Researcher: The target is C3 and PZP-like alpha-2-macroglobulin domain-containing protein 8 from Diadema, possibly a single domain of it: MTSLDFEVRSEKEVFIALVSSINKEKKEMYEIALGGWGNTGSAISECPGTDLSGFCDITIRNGAMIESVLSGYDSYERFWITFHNNTVAVGRHGNSIPFMAATYPSLMEINYVGVFTGYGSDGYWKFHSFCK

The starting design is a 93-residue minibinder: EEIDIRKKVRVRFRDIEVEVNYRLTSENSADLEIRTRNRDPSADPRGSRFMFAFNLDNPEDFFAIKAESDGRSKVIERSFDDAPDELEIRLPD

The predicted pose of the binder on its target:
């Protein structure tokens, strides 16, 4: 799989992590922030894994846009994320043009998708169309 | 032809709660519904760090939880078939 189709319902500060593995020592991830800065912008960041903690404290922002993308706790917003051709791209459902993207010299293998929220925000997620 | 098989797991870590509902919707299609609540008083979203993760190709096979606080961390891996209905994550002292 090289794409996600999902909905999220929240006020702010929801995060998706694209990672190769989950373990105590491995911190490398691509972090997608939706509704960051109190739902005023979004970003794609890379965590290179050089931090001393079990999670990445230092990120490198590789793509961003300034726009509110979340609609609070009353309604879901639907997005897609693609991760192929050395590019992570994020777009709205129904629009094939991403609203933000980041291209890397090489893209790590993505085997897991992580979710979390920050700054006291709740997150409600629906991920669609997983095949077996 | 809709298939409606459901699994539910609740996970708690400090002031963070997660409820996960897995729903198989066809022979080749599934939905994963996740509710996260983060009432951690830390201002840093990475302060008491918690991530629920699912396997991209086989979300019903494994999920993982990574949790960290104050330099201590824990990773738990479970399958949805074998997971208890409720999990509490406690970090080592």
């Amino acid at each position: 799989m090289t794409s996600l189709d999902f909905e999220v319902r929240s006020e702010k500060e929801v995060f998706i992590a694209l990672v190769s593995s989950i373990n105590k020592e491995k911190k490398e991830m691509y972090e997608i922030a939706l509704g960051g800065w109190g739902n005023t912008g979004s970003a794609i960041s890379e965590c290179p894994g050089t931090d001393l903690s079990g999670f990445c404290d230092i990120t490198i922002r590789n793509g961003a846009m300034i726009e509110s993308v979340l609609s609070g706790y009353d309604s879901y917003e639907r997005f897609w994320i693609t991760f192929h051709n050395n590019t992570v791209a994020v777009g709205r459902h129904g629009n094939s043009i991403p609203f933000m993207a980041a291209t890397y010299p090489s893209l790590m293998e993505i085997n897991y998708v992580g979710v979390f929220t920050g700054y006291g925000s709740d997150g409600y997620w629906k991920f669609h169309s997983f095949c077996k | 032809e809709e298939i409606d098989i459901r699994k539910k797991v609740r996970v708690r870590f400090r002031d963070i709660e997660v409820e996960v509902n897995y729903r198989l919707t066809s022979e080749n299609s599934a939905d994963l519904e996740i509710r996260t609540r983060n009432r951690d008083p830390s201002a840093d979203p990475r302060g008491s760090r918690f991530m629920f993760a699912f396997n991209l190709d086989n979300p019903e096979d494994f999920f993982a939880i990574k949790a960290e606080s104050d330099g201590r961390s824990k990773v738990i891996e479970r399958s949805f078939d074998d997971a208890p209905d409720e999990l509490e994550i406690r970090l080592p002292d």

Where do they meet?

Modeller: Every structure and binding effect here is a computed prediction, not a measurement. The binder's third strand pairs, backbone to backbone, with the target from Gly123 to Phe130, and its fourth strand and the following loop pair with target Asn111 to Val115. Between these seams, binder Ile34 and Phe54 cover a hydrophobic patch formed by target Val113, Val115, Trp125, Phe127 and Phe130.

Researcher: What does Ala43Gly/Leu56Pro do? Both are binder loop positions. Ala43 grazes target Tyr119, while Leu56 lies against Met1, Phe83 and Ile110 and forms a backbone hydrogen bond with Asn111.

Modeller: Predicted affinity is about the same, so the starting design remains the parent, the best so far. Gly43 has no lasting contact, and Pro56 rests on target Met1, Tyr112 and Val113. Proline has no amide hydrogen to donate, and the Asn111 bond disappears, but the new packing may compensate.

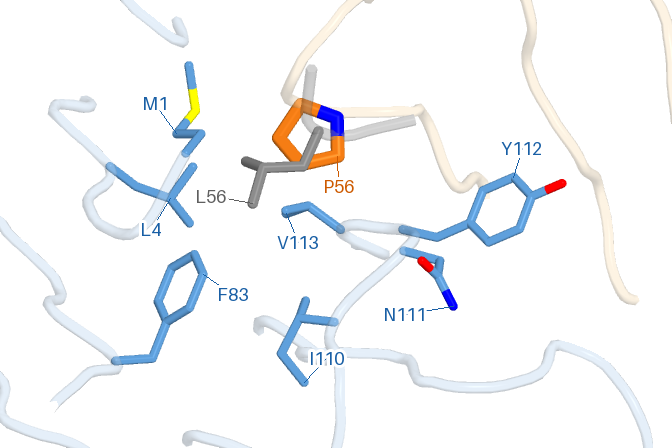
Leu56Pro near target Met1, Phe83, Ile110 and Asn111, with the old side chain gray, the new one orange and target residues blue. Dashes in these pictures mark polar contacts in a single prediction; the discussion ignores those that don't recur across predictions.

Researcher: And Thr36Val/Arg46Asp? Thr36, in the third strand, hydrogen-bonds to target Gly123 through both backbone and side chain. Arg46, in a loop, makes no consistent contact.

Modeller: This mutant is predicted to bind more tightly and becomes the parent. Val36 keeps the backbone bond and packs against target Thr117 and Trp125, binder Asn38 gains contact with Gly120, and Asp46 stays clear. A methyl plausibly suits the tryptophan's neighbourhood better than a hydroxyl, though neither swap is isolated.

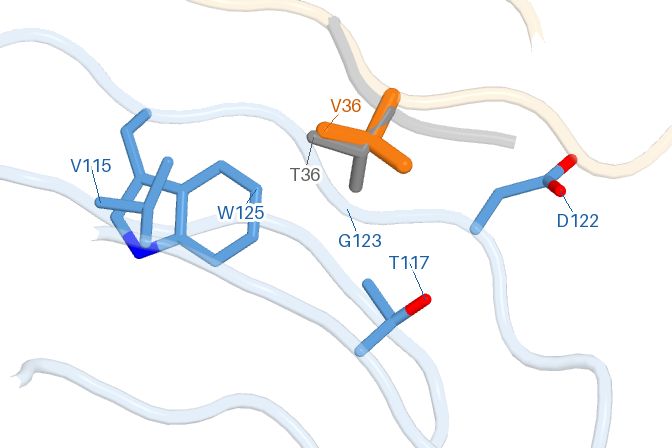
Thr36Val beside target Thr117, Gly123 and Trp125.

Researcher: How about Asn58Ser, at a loop position with no stable hold on the target?

Modeller: Predicted affinity holds level, and the parent stays. Ser58 makes no contact either. Elsewhere, binder Glu68 picks up target Leu52, without evident benefit.

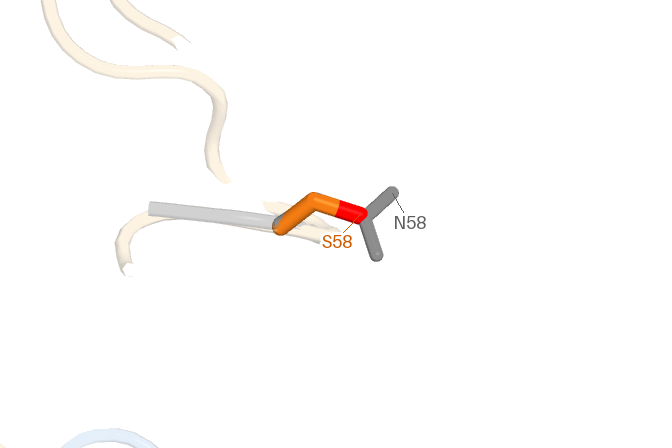
Asn58Ser, with no target residue near enough to draw.

Researcher: Loop residue Pro45 leans on target Tyr119. What happens with Pro45Ser?

Modeller: The mutant is predicted to bind about as well, and is not kept. Serine loses the tyrosine, which suggests that this contact contributes little.

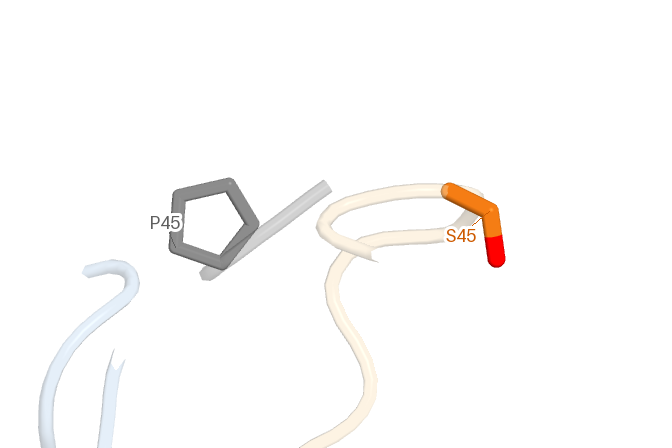
Pro45Ser, with the old binder laid onto the new pose and no target residue in drawing range.

Researcher: Take Lys66Arg, in the fifth strand. The lysine hydrogen-bonds to target Thr50 and the Ile22 backbone, and touches Leu52.

Modeller: Predicted affinity hardly moves, so lysine stays. Arginine gives up those contacts and bonds to the backbone of target Asn23. Either long, flexible donor seems able to find a partner here.

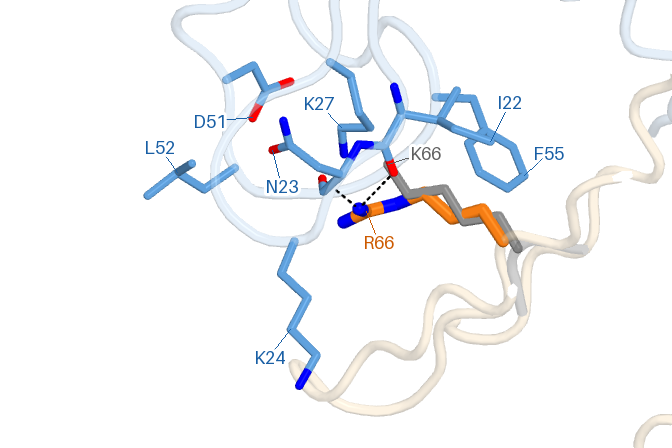
Lys66Arg near target Ile22, Asn23 and Leu52.

Researcher: What of Asn28Asp? That loop asparagine brushes target Phe130, Cys131 and Lys132.

Modeller: There is no real change in predicted affinity, and the parent stands. Aspartate only skims Cys131 and Lys132, forming no salt bridge despite the opposite charge nearby.

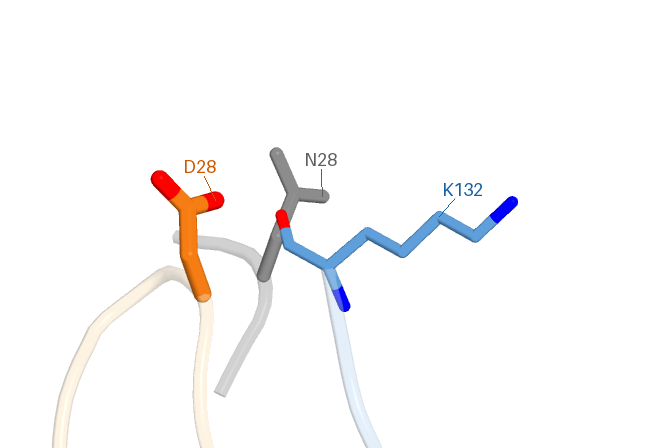
Asn28Asp beside target Lys132.

Researcher: In Leu24Met/Asn38Leu, second-strand Leu24 just reaches target Lys132. Third-strand Asn38 touches Gly120 and hydrogen-bonds to Thr117, Ser121 and Asp122. How does that fare?

Modeller: It is predicted to bind much like the parent, and neither swap is kept. Met24 has no lasting contact. Leu38 retains Gly120 and the backbone bond to Asp122, but its side chain cannot hydrogen-bond. The lost bonds may be worth little, as often happens where water competes.

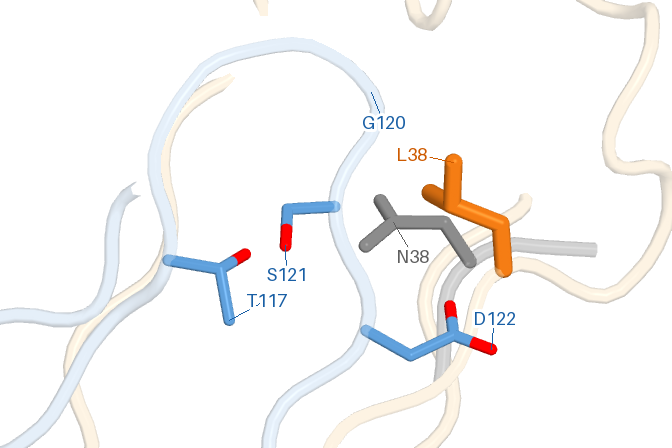
Asn38Leu beside target Thr117, Gly120, Ser121 and Asp122.

Researcher: What about Arg37Lys/Pro59Ala? Third-strand Arg37 lightly touches target Asp122 and Tyr124, and loop residue Pro59 sits on Phe130.

Modeller: Predicted affinity is essentially unchanged, as is the parent. Lys37 lies against Asp122, and Ala59 still meets Phe130. A small side chain appears sufficient to reach that ring.

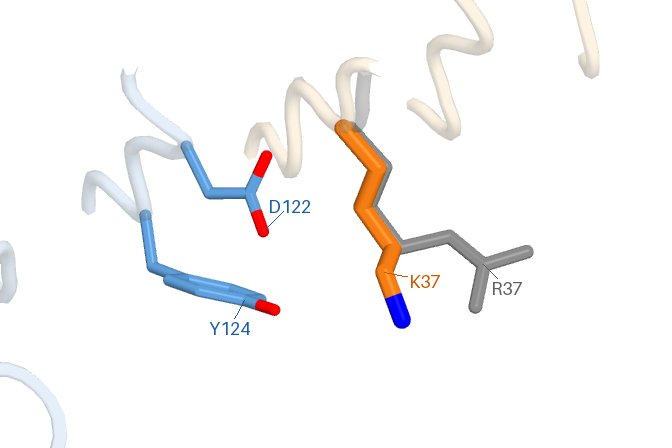
Arg37Lys beside target Asp122 and Tyr124.

Researcher: Leu24Trp puts a large ring where leucine grazes target Lys132. What follows?

Modeller: Predicted binding is comparable, so leucine remains. The tryptophan lies against Lys132, while binder Tyr22 gains Phe130 and Asp31 gains His128. Lys132 ends the target chain shown and may be too mobile to reward the packing.

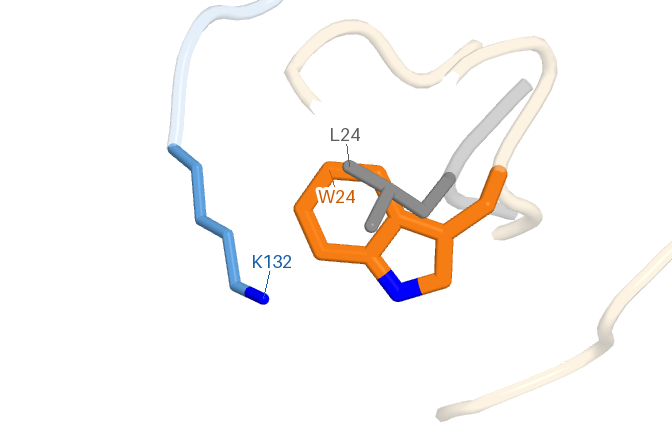
Leu24Trp next to target Lys132.

Researcher: And Pro59Met/Glu60Arg? In this loop, the proline rests on target Phe130 and the glutamate scarcely reaches Lys132.

Modeller: Predicted affinity stays level, and the parent is retained. Met59 only brushes Phe130, and Arg60 has no stable partner. Binder Leu56 gains target Val113, which might offset the looser contact.

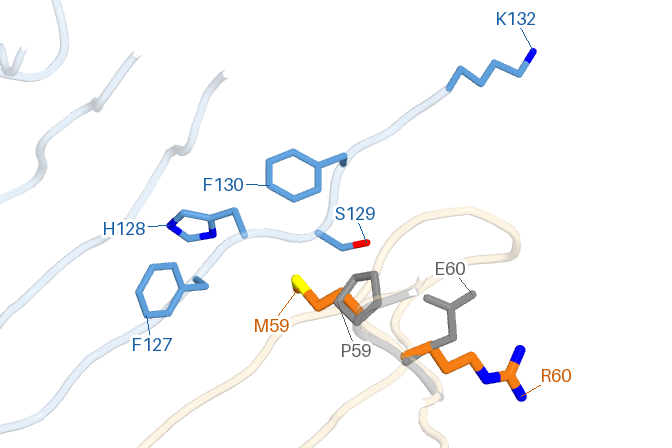
Pro59Met/Glu60Arg near target Phe130 and Lys132.

Researcher: Ala53Met/Ala64Trp enlarges residues in the fourth and fifth strands. Both alanines touch target Tyr112, and Ala64 also meets Ile22. What is the result?

Modeller: The mutant is predicted to bind about equally and is set aside. Met53 reaches Ile22, Val113 and Gly114, and Trp64 keeps the alanine's partners. However, binder Leu32 loses Phe130, Met51 loses Val19 and Pro45 loses Tyr119. The bulk seems to redistribute packing without improving it.

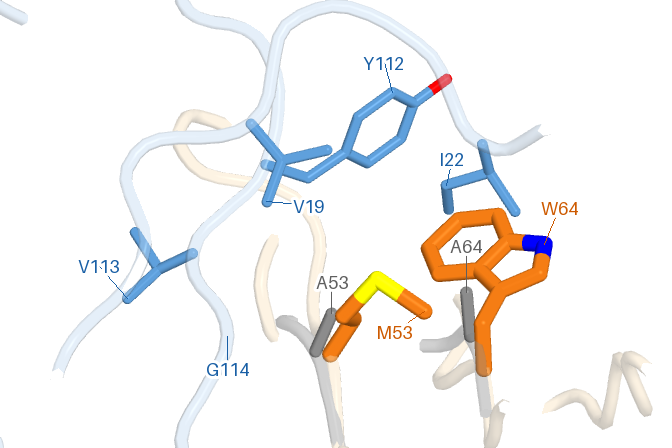
Ala53Met/Ala64Trp against target Ile22, Tyr112, Val113 and Gly114.

Researcher: What about Ser29Glu, in the third strand, where serine skims target Phe130?

Modeller: Predicted affinity is much the same, so serine stays. Glutamate makes no sustained contact, and the serine probably had little to lose.

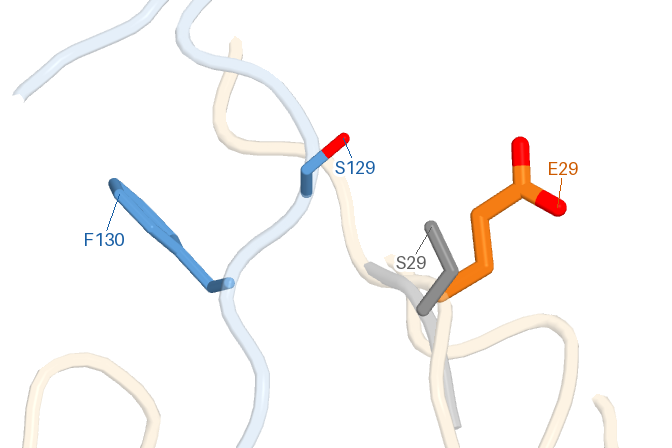
Ser29Glu near target Ser129 and Phe130.

Researcher: Consider Met51Val/Ala64Val. Fourth-strand Met51 spans target Val19, Leu52, Gly114 and Phe116, and Ala64 touches Ile22 and Tyr112.

Modeller: Predicted affinity falls, and the parent stays. Val51 keeps only Gly114 and Phe116, and Val64 only Ile22. Binder Ala53 and Glu77 also lose Tyr112. Valine may be too short to replace methionine, or its branching may fit poorly at 64, where the mutant carrying tryptophan suggests size alone is tolerated. The two effects cannot be separated.

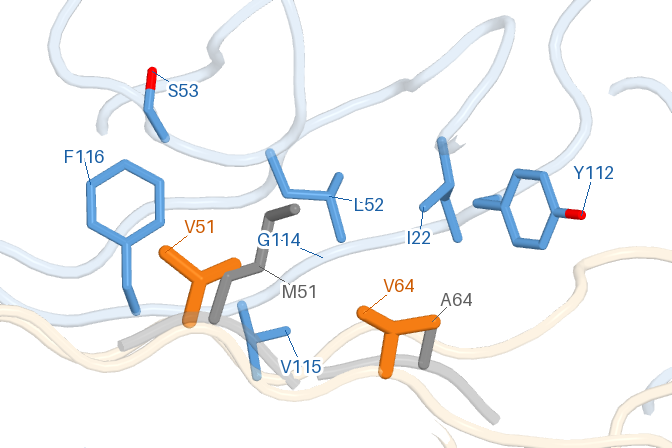
Met51Val/Ala64Val near target Ile22, Leu52, Tyr112 and Phe116.

Researcher: Fourth-strand Phe50 makes glancing contact with target Leu52, Val115 and Phe116. How does Phe50Gln do?

Modeller: It is predicted to bind similarly and is not carried forward. Glutamine grazes Phe55, Val115 and Phe116, so the aromatic ring apparently adds little to the interface.

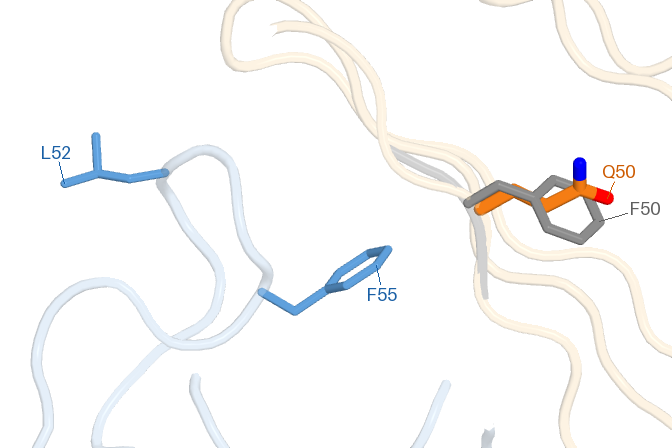
Phe50Gln near target Leu52 and Phe55.

Researcher: Arg37Glu reverses the charge that brushes target Asp122 and Tyr124. What then?

Modeller: Predicted affinity is about even, and arginine remains. Glutamate lies against both and hydrogen-bonds to Tyr124, while binder Pro45 loses Tyr119. With arginine, lysine and glutamate all tolerated, charge seems unimportant here.

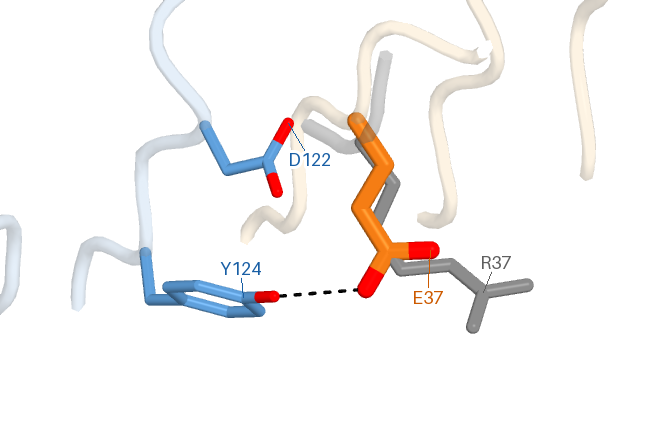
Arg37Glu beside target Asp122 and Tyr124.

Researcher: What does Phe62Thr do? This fifth-strand phenylalanine has no regular contact with the target.

Modeller: Predicted affinity rises, and this mutant becomes the parent. Thr62 makes no contact either. Binder Asp31 gains packing on target His128, while Glu33 loses Lys126 and Asn55 loses Tyr112. These shifts don't explain the gain. Threonine favors strands, so it may act through the binder's own fold.

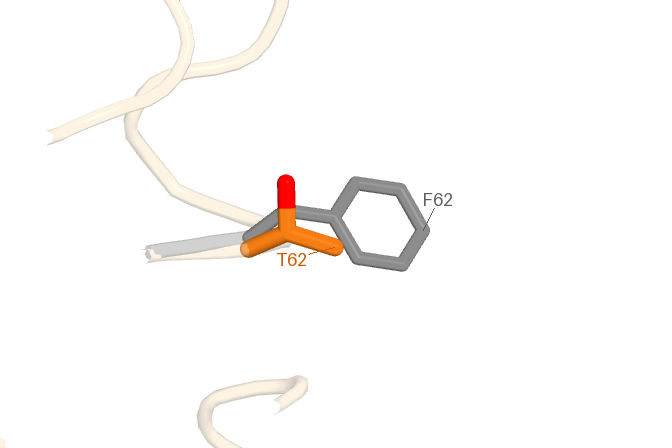
Phe62Thr, with no target residue close enough to show.

Researcher: And Val75Tyr, in the sixth strand, where valine touches target Ile22 and Lys24?

Modeller: The mutant is predicted to bind as well as its parent, and valine stays. Tyrosine covers Ile22 and Asn23, binder Asn55 regains Tyr112, and Pro41 loses Gly120. This looks like an even exchange of contacts.

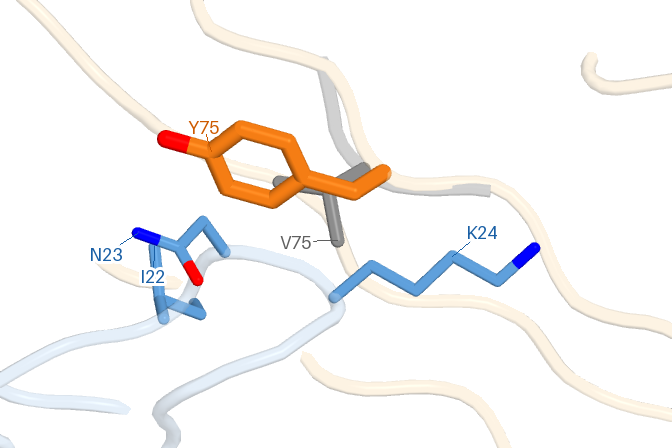
Val75Tyr beside target Ile22, Asn23 and Lys24.

Researcher: How does Pro59Leu fare, replacing the loop proline on target Phe130?

Modeller: It is predicted to bind more weakly, so proline stays. Leucine loses Phe130 and binder Asp31 loses His128, although Glu33, Asn55 and Leu56 gain contacts. Alanine and methionine, in double mutants of the previous parent, kept at least some touch on Phe130. Losing it altogether may be the cost, more than losing proline's rigidity.

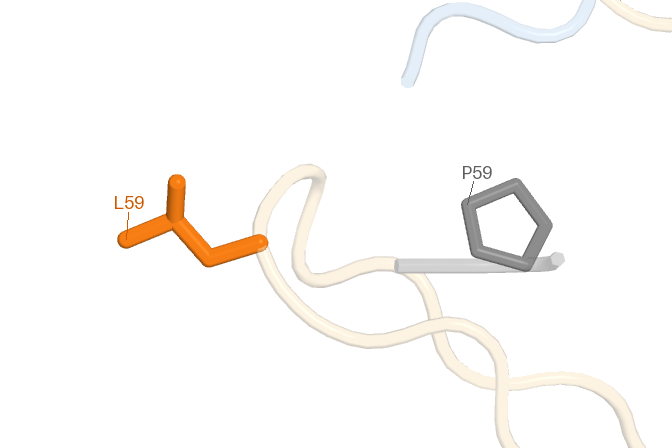
Pro59Leu, with the old binder superposed on the new pose and no target residue near enough to draw.

Researcher: What about Leu32Phe? This third-strand leucine pairs its backbone with target Phe127 and packs against Phe130.

Modeller: Predicted affinity drops, and leucine is kept. Phenylalanine preserves both contacts and binder Glu60 gains a salt bridge to Lys132, but neighbouring Asp31 loses its hydrogen bond and packing with His128. The larger ring may nudge the paired strands out of their preferred fit.

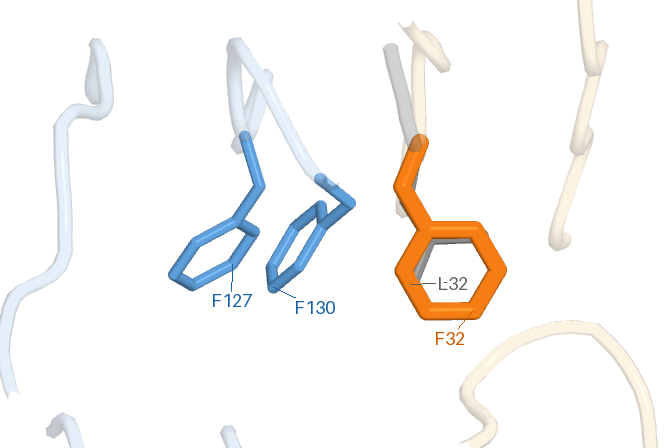
Leu32Phe beside target Phe127 and Phe130.

Researcher: Which design comes out best overall?

Modeller: The one carrying Thr36Val/Arg46Asp/Phe62Thr. It is predicted to bind far more tightly than the starting design, with a confidently modelled interface. Its sequence is: EEIDIRKKVRVRFRDIEVEVNYRLTSENSADLEIRVRNRDPSADPDGSRFMFAFNLDNPEDTFAIKAESDGRSKVIERSFDDAPDELEIRLPD

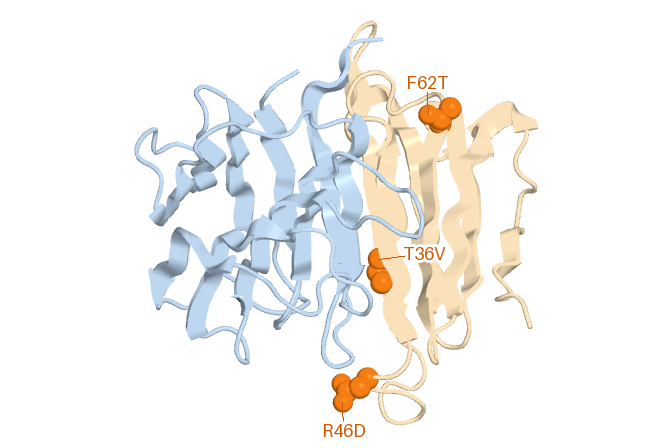
The final complex, with the target pale blue, the binder pale orange and the side chains changed from the start as orange spheres.

Researcher: So what does this target want from a binder?

Modeller: The predictions favor backbone pairing along both seams: binder Ala30, Leu32, Ile34 and Val36 with target Gly123 to Phe130, and binder Phe52, Phe54 and Leu56 with target Val115, Val113 and Asn111. Hydrophobic side chains fill the space between. Ile34 and Phe54, never swapped here, cover the central patch, and valine at 36 meets Trp125, though it shares credit with Asp46.

Around target Phe130, they favor leucine at 32 and a compact residue such as proline at 59, with Asp31 holding His128 nearby. On the other flank, they favor long, flexible Met51 over target Val19 and Phe116, together with Ala64 by Ile22 and Tyr112. Away from the contacts, threonine is preferred to phenylalanine at 62.

The swaps they disfavor are phenylalanine at 32, leucine at 59, and valines at 51 and 64 together. Extra bulk or altered charge at the rim, at binder positions 24, 28, 29, 37 and 75, brings no predicted gain.